Mutating a minibinder against a Saccharomonospora polyketide cyclase family protein

The starting design was a 63-residue minibinder that the model could not place reliably on its target, a Saccharomonospora protein annotated as polyketide cyclase / dehydrase and lipid transport. All structures and binding effects described here were computed, and none was measured in an experiment.

Target sequence, possibly a single domain: MITITHTQTVGASPDQWEHCLERLERKARAPMGFVPAIVGCSVLAEYDDGFLRRIELPDGTRLRERVFVHSADHFVFDQVDDPDLTAIENRLTVSEGEIRFTIRVTLSAKGTERAFGDVEWFRGTHDYFGSTVESIVAGLAAHRD

Starting design: DEEEELQEIFEELVEELSSSSEEDSRFGLSPNIKIEFDPSVPVDLEKISSERSARILSRRLKF

The two are predicted to dock like this:
């Protein structure tokens, strides 16, 4: 299976660690404003280890994601309704005096086969997550309230 | 055998995405992006040939 990992420095000092954690949870529950392609989101169920959310894309597509909250800095979005993806992982870390955000996307066996056979699709997928990381990082660093 | 062929196909795919090498991003200095492939996971080479550009319609990640 193919895994795509993007890491980018959050433009915030380590003093703002708790703020970034709070915004990461806010992004997981209400991703509008962090992820440009998500135009709607509903939390459908709560569990001890996370929740189930349904996101809406601009074309009206609705996708459920089973969100596992491993820790305040580590979220895994198991893909329920996307046949090409297995999971998306979000992680915040502190390394060498800076806060870094990582998104990790794991293609399913079907998504991996598609990537090999359709380079345009794979390039679009890769570019989408790259640009999405930039938008997420901007949101994590934003000072509001 | 098949793993080696898949690895070569994967390396060509990654090369097409990046400017010069899979370890160097644009301008060759950023470790920000990693693309990895586990060849031990079964991938059907015949299915790969059938997943051609005709599947543009399934690009729902596009904006």
């Amino acid at each position: 299976m193919i895994t795509i990992t993007h890491t980018q420095t959050v433009g915030a000092s380590p003093d703002q660690w708790e703020h970034c954690l709070e915004r990461l949870e806010r992004k997981a529950r209400a991703p509008m404003g962090f992820v440009p392609a998500i135009v709607g989101c509903s939390v459908l169920a709560e569990y001890d280890d996370g929740f189930l959310r349904r996101i809406e894309l601009p074309d009206g597509t609705r996708l459920r994601e089973r969100v596992f909250v491993h820790s305040a800095d580590h979220f895994v979005f198991d893909q329920v309704d996307d046949p090409d993806l297995t999971a998306i992982e979000n992680r915040l870390t502190v390394s060498e005096g800076e806060i870094r955000f990582t998104i990790r996307v794991t293609l399913s066996a079907k998504g991996t086969e598609r990537a090999f056979g359709d380079v345009e699709w794979f390039r679009g997928t890769h570019d989408y997550f790259g640009s999405t990381v930039e938008s997420i990082v901007a949101g994590l660093a934003a000072h509001r309230d | 055998d098949e793993e080696e062929e898949l690895q070569e196909i994967f390396e060509e795919l990654v090369e097409e995405l990046s400017s010069s090498s899979e370890e160097d991003s644009r301008f060759g200095l950023s470790p920000n992006i990693k693309i990895e492939f586990d060849p031990s996971v079964p991938v059907d080479l015949e299915k790969i040939s059938s997943e051609r550009s005709a599947r543009i319609l399934s690009r729902r990640l596009k904006f």

Each variant was made from, and compared with, the best design so far, called the template. Mutated residues always belong to the binder, and the partners they touch belong to the target.

The first variant changed lysine 34 to valine and aspartate 38 to isoleucine in the binder's strand, and glutamate 51 to tyrosine in its second helix. None had a known partner. It scored level with the template and still lacked a reliable position, so the starting design stayed.

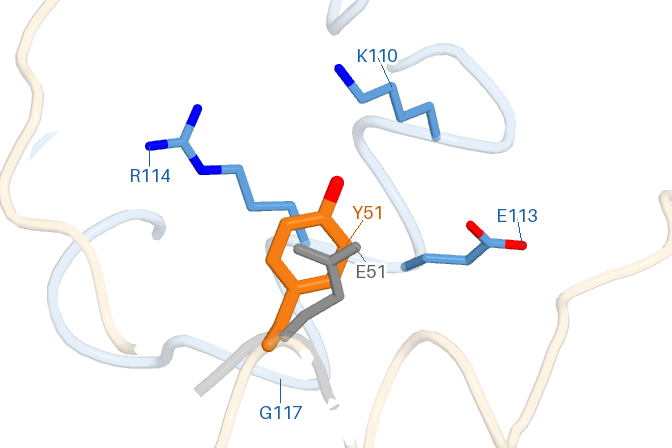
Glutamate 51 to tyrosine near target Glu113, Arg114 and Gly117, with the old side chain gray, the new one orange and target residues blue. Dashes in these pictures mark polar contacts in a single prediction; the description keeps to bonds found in a majority of the models.

Leucine 17 to phenylalanine, in the first helix, was paired with isoleucine 33 to serine, in the strand. This variant scored above the template and replaced it. Phe17 lay against target Phe122, Arg123 and His126, while Ser33 hydrogen-bonded to His6. A broad ring plausibly suited that helical surface, though either mutation could have helped.

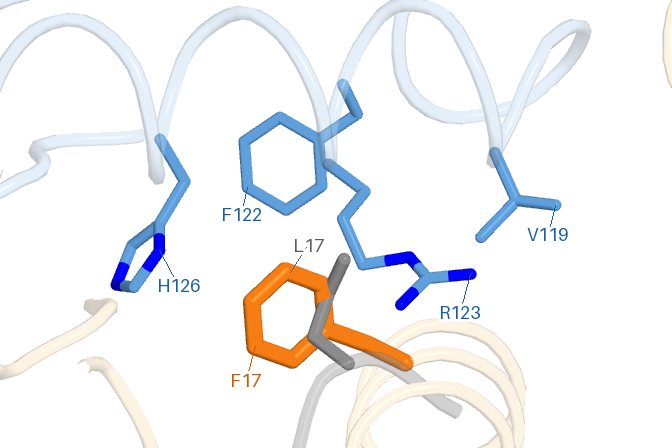
Leucine 17 to phenylalanine beside target Phe122, Arg123 and His126.

Next came phenylalanine 17 to leucine, with valine 43 to isoleucine at a loop site touching target Ala109 and Thr112. The pair was predicted to be harmful. Ile43 additionally reached Glu113 and Phe116, but Leu17 missed His126 and Ser33 lost its bond to His6, hinting that the ring's reach mattered.

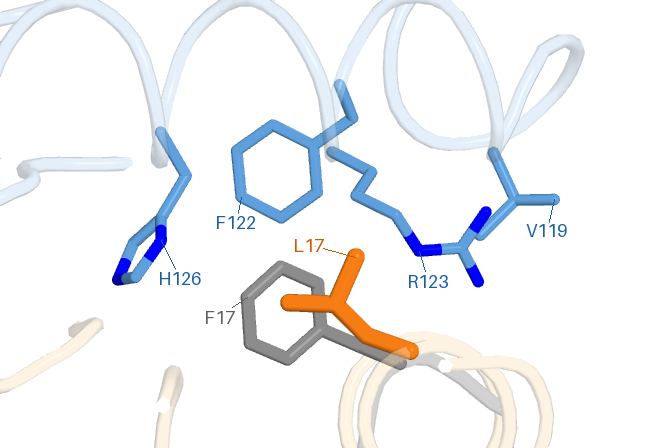
Phenylalanine 17 to leucine beside target Phe122, Arg123 and His126.

Phenylalanine 17 to aspartate was combined with isoleucine 48 to histidine and glutamate 51 to leucine. Ile48 had rested on target Glu113 and Phe116, and Glu51 had grazed the same helix. The variant scored far below the template and could not be placed. Making two nonpolar contacts polar was a likely cause.

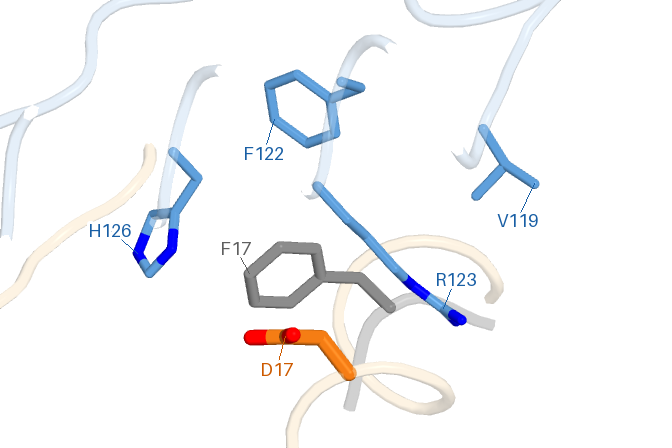
Phenylalanine 17 to aspartate near target Phe122, Arg123 and His126.

Another variant took glutamate 16 to tyrosine and aspartate 38 to glycine. Glu16 had touched target Val119, and Asp38 had paired backbones with Met1. By the model, it was less likely to bind, and its position became uncertain. Flexible glycine may have loosened the strand pairing.

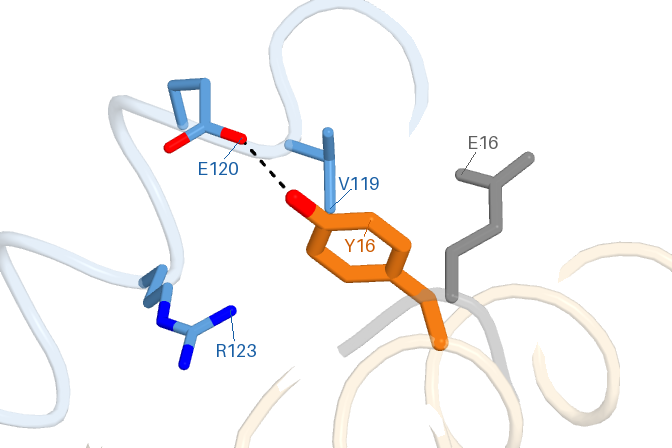
Glutamate 16 to tyrosine near target Val119, Glu120 and Arg123.

Serine 20 to leucine came with aspartate 24 to lysine, serine 25 to glycine and valine 41 to lysine. Ser20 had hydrogen-bonded to target Arg123 and Val41 had touched Met1, while the others had no stable partner. The set was predicted to be helpful and became the template. Leu20 covered Val119, Glu120 and Arg123, Lys41 kept Met1, and the backbone of binder Phe27 gained a bond to Arg123. Leucine probably suited the valine and the long carbon stems beside it, but its contribution was not isolated.

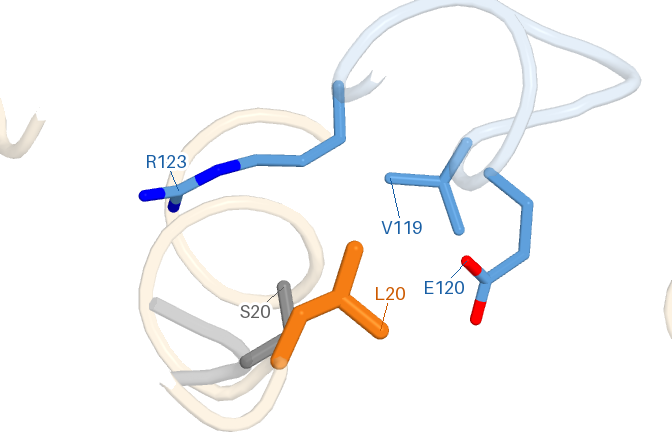
Serine 20 to leucine beside target Val119, Glu120 and Arg123.

The following variant changed glutamate 16 to methionine, phenylalanine 17 to tyrosine, aspartate 38 to glutamate and arginine 52 to methionine. These sites had met target Val119, the Phe122 patch, Met1 and Phe116, respectively. It scored far below the template, with no dependable placement. Tyrosine's hydroxyl may have fitted poorly, though the cause remained open.

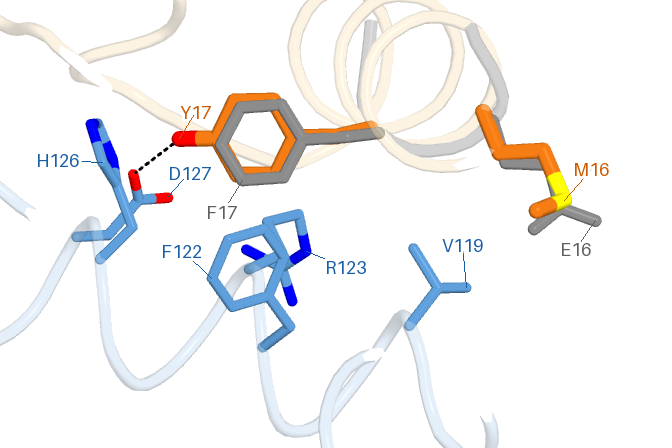
Phenylalanine 17 to tyrosine and glutamate 16 to methionine near target Val119, Phe122, Arg123 and His126.

Isoleucine 9 to arginine and valine 43 to glutamine altered residues resting on target Phe116 and on Ala109 and Thr112, respectively. Together they were predicted to be very harmful, and the model no longer settled on a position. Polar groups were probably costly at these nonpolar contacts.

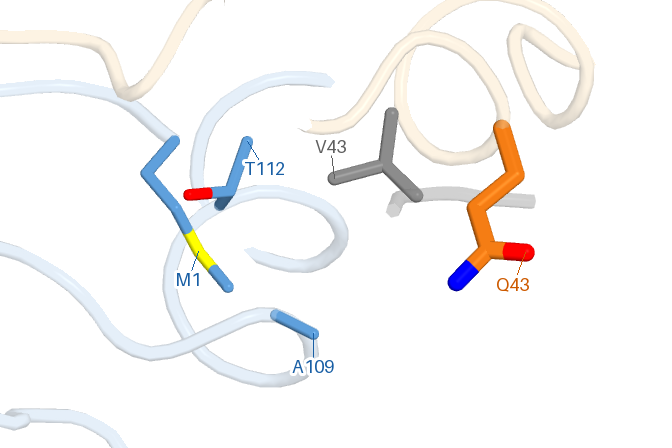
Valine 43 to glutamine, superimposed on the template, near target Met1, Ala109 and Thr112.

Phenylalanine 10 to leucine, arginine 26 to lysine, lysine 34 to arginine and isoleucine 48 to methionine all preserved chemical class. Phe10 had contacted target Ile2 and Phe116, Arg26 had formed a salt bridge with Asp127, Lys34 had paired with Thr5, and Ile48 had touched Glu113 and Phe116. The variant was much less likely to bind, by the model, and had no clear placement. Reshaping two neighbors of Phe116 may have spoiled the fit.

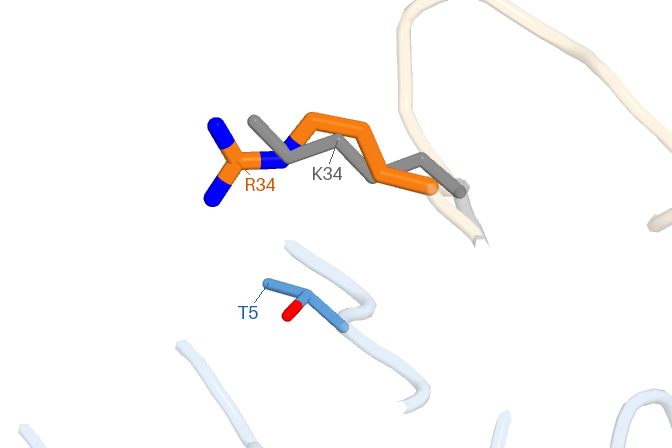
Lysine 34 to arginine beside target Thr5.

Leucine 20 to tyrosine was tried with aspartate 44 to histidine. Leu20 had covered target Val119, Glu120 and Arg123, and Asp44 had brushed Glu113. The result scored far below the template. His44 made a backbone bond to Glu113, but Tyr20 missed Val119, and binder Phe27 and Ser33 lost their earlier contact and bond with His6. The bulkier ring may have unseated this end.

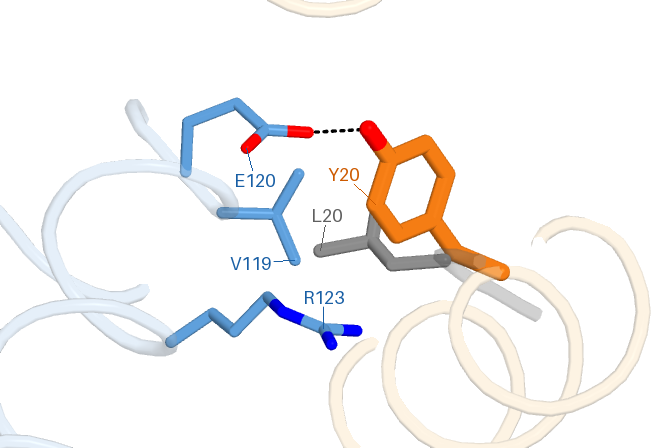
Leucine 20 to tyrosine beside target Val119, Glu120 and Arg123.

Phenylalanine 27 to lysine accompanied proline 42 to tryptophan. From its loop, Phe27 had spanned target His6, Asp127, Gly130, Ser131 and Glu134, whereas Pro42 had only skimmed Met1 and Ala109. The mutations were predicted to be harmful. Trp42 reached Ala109 and Glu113, but Lys27 merely grazed Arg123, suggesting the loss of an anchor between the target's strand and helix.

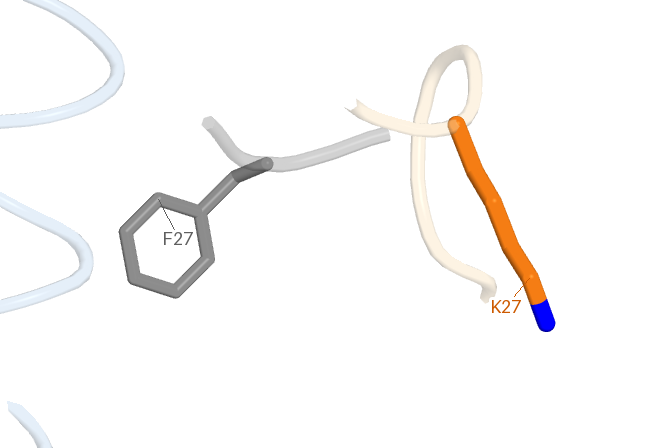
Phenylalanine 27 to lysine, with the designs superimposed and no target residue drawn.

Phenylalanine 27 to threonine was joined by serine 18 to asparagine and aspartate 44 to glutamate, at sites lightly touching target Arg123 and Glu113. This variant fell far below the template in score and could not be positioned reliably. Threonine was probably too small to stand in for the ring.

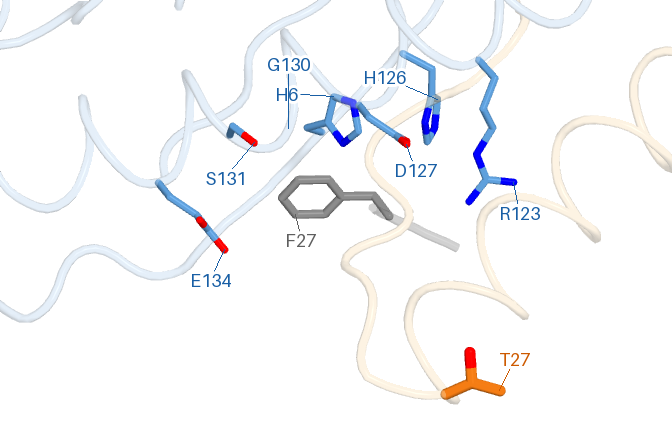
Phenylalanine 27 to threonine, superimposed on the template, near target His6, Asp127, Gly130 and Glu134.

Phenylalanine 27 to histidine was then paired with arginine 52 to valine, at a contact with target Phe116. By the model, binding became much less likely. Val52 kept Phe116, but His27 found no lasting partner. The site apparently favored a large nonpolar ring over a smaller polar one.

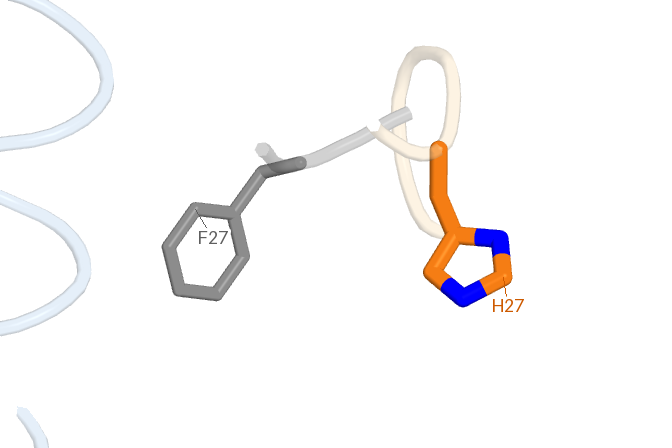
Phenylalanine 27 to histidine, with the designs superimposed and no target residue drawn.

Leucine 29 to aspartate and aspartate 44 to asparagine changed loop residues in marginal contact with target His126 and Glu113. The variant scored below the template. Asn44 made a backbone bond to Glu113, but Asp29 had no steady partner, the binder shifted, and its Phe27 left His6 and Gly130. Leu29 may have supported the loop carrying that ring.

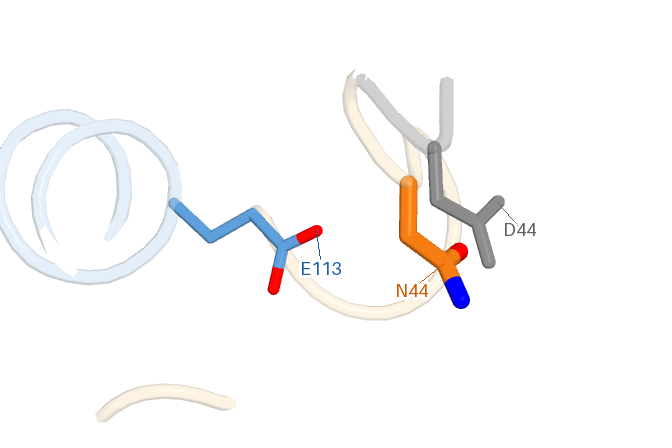
Aspartate 44 to asparagine beside target Glu113.

Serine 21 to threonine, proline 42 to glycine and arginine 52 to serine came together. Ser21 had no stable partner, Pro42 had skimmed target Met1 and Ala109, and Arg52 had leaned on Phe116. Predicted to be helpful, they formed the new template. Thr21 hydrogen-bonded to Arg123, binder Lys41 paired backbones with Met1, and binder Glu51 settled against Phe116 and Gly117, although Lys47 lost a salt bridge with Glu113. Glycine may have freed the loop to pair, and the small serine may have let the second helix settle.

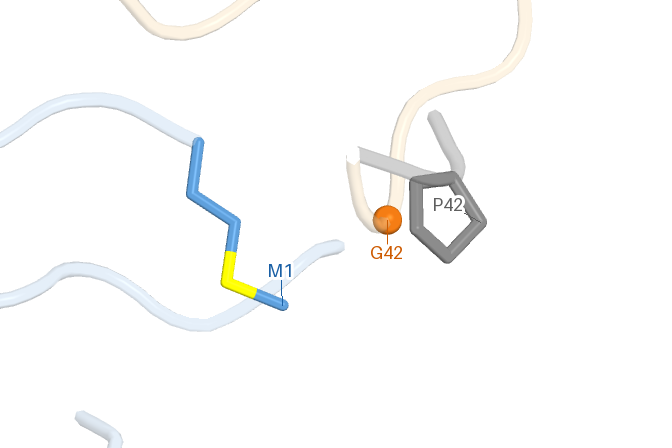
Proline 42 to glycine beside target Met1.

Leucine 13 to isoleucine was combined with arginine 55 to lysine. Leu13 had nestled among target Ala115, Phe116, Val119 and Phe122, while Arg55 had bonded to the Phe116 backbone and touched Gly117 and Val119. The pair was predicted to be strongly harmful. Ile13 kept only the phenylalanines, and Lys55 just grazed Gly117. Leucine's branching pattern and arginine's longer, forked tip may both have mattered.

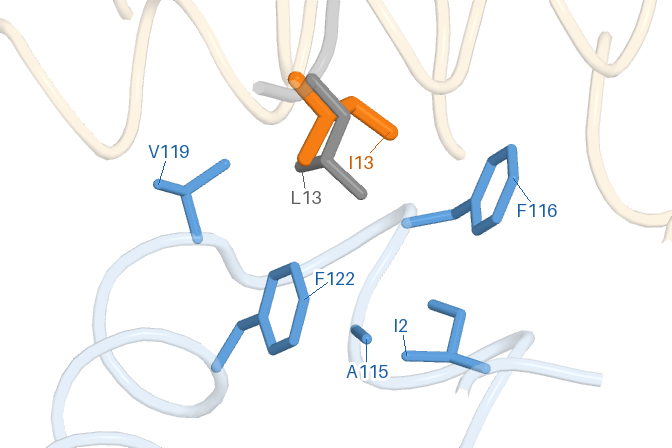
Leucine 13 to isoleucine among target Ala115, Phe116, Val119 and Phe122.

Arginine 26 to lysine and glycine 28 to proline altered one residue brushing target Asp127 and one with no steady partner. They were predicted to be harmless but no improvement, so the template stayed. Lys26 made a backbone bond to Asp127 and Pro28 remained unengaged, suggesting that these side chains contributed little.

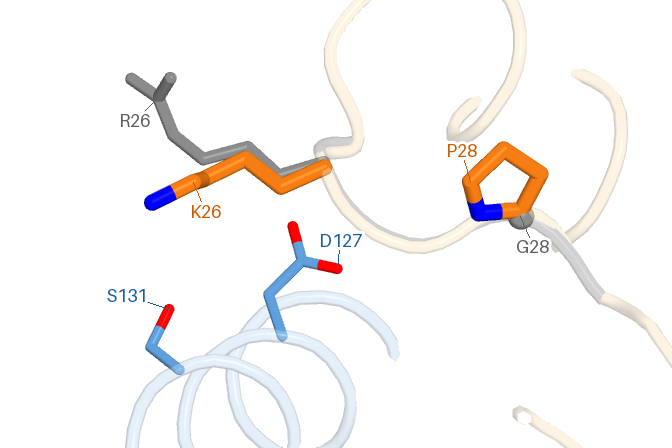
Arginine 26 to lysine and glycine 28 to proline near target Asp127 and Ser131.

Arginine 26 to histidine, leucine 29 to tryptophan and aspartate 44 to serine changed light contacts with target Asp127, His126 and Glu113, and lysine 47 to asparagine changed a firmer one with Glu113. The variant scored far below the template. Asn47 hydrogen-bonded to Glu113, but His26 and Trp29 held nothing, the binder moved, and its Thr21 and Phe27 lost their bonds to Arg123. A disturbed loop was again a plausible reason.

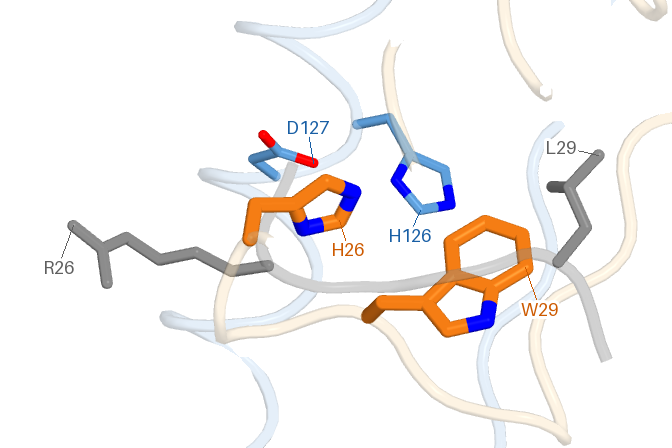
Arginine 26 to histidine and leucine 29 to tryptophan near target His126 and Asp127.

Leucine 20 to asparagine, serine 52 to isoleucine and arginine 55 to asparagine affected both binder helices. Leu20 and Arg55 had shared target Val119, and Ser52 had grazed Phe116. By the model, this variant was far less likely to bind. Ile52 met Phe116 and Asn55 bonded to the Gly117 backbone, but the binder shifted and neither asparagine reached Val119. Uncovering that nonpolar residue probably contributed.

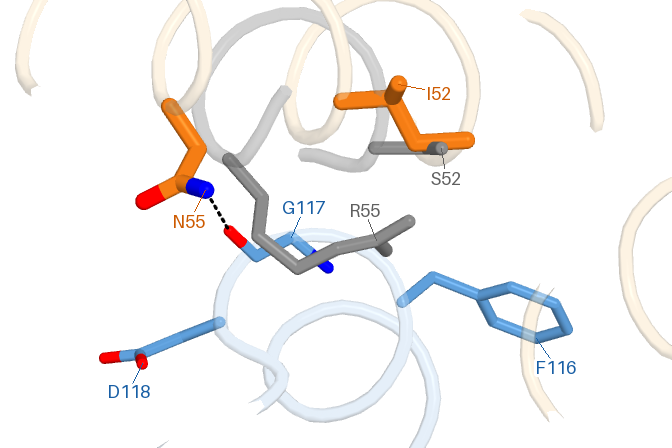
Arginine 55 to asparagine and serine 52 to isoleucine, with the designs superimposed, near target Phe116, Gly117 and Asp118.

The best design was the template carrying Phe17, Leu20, Thr21, Lys24, Gly25, Ser33, Lys41, Gly42 and Ser52. It scored far above the start and had a confidently predicted interface.

Final design: DEEEELQEIFEELVEEFSSLTEEKGRFGLSPNSKIEFDPSKGVDLEKISSESSARILSRRLKF

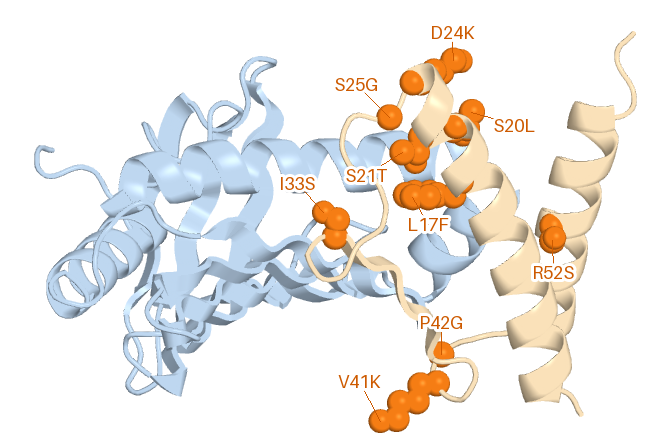
The final complex, with the target pale blue, the binder pale orange and side chains that differ from the start as orange spheres.

Mutations always came in groups, so each preference below was inferred. The predictions favored a binder that covered the target's helical face with well-fitted nonpolar side chains. Binder Ile9, Phe10, Leu13, Phe37 and Ile48 surrounded target Phe116, Phe17 met Phe122, Arg123 and His126, and Leu20 covered Val119. Position 27 favored phenylalanine, bridging target His6 and the helix from Asp127 to Glu134.

The favored polar contacts included backbone pairing of binder residues 32, 34, 36, 38 and 41 along the target's first strand, from Thr7 to Met1. Small hydroxyl side chains at 21 and 33 bonded to Arg123 and His6, and arginine at 55 reached the Phe116 backbone.

The predictions argued against polar replacements at the nonpolar contacts, glycine in the pairing strand, and replacing binder Leu29 near the Phe27 anchor. Even conservative swaps around target Phe116 and Val119 fared poorly, and a new contact at the edge did not make up for losing central ones.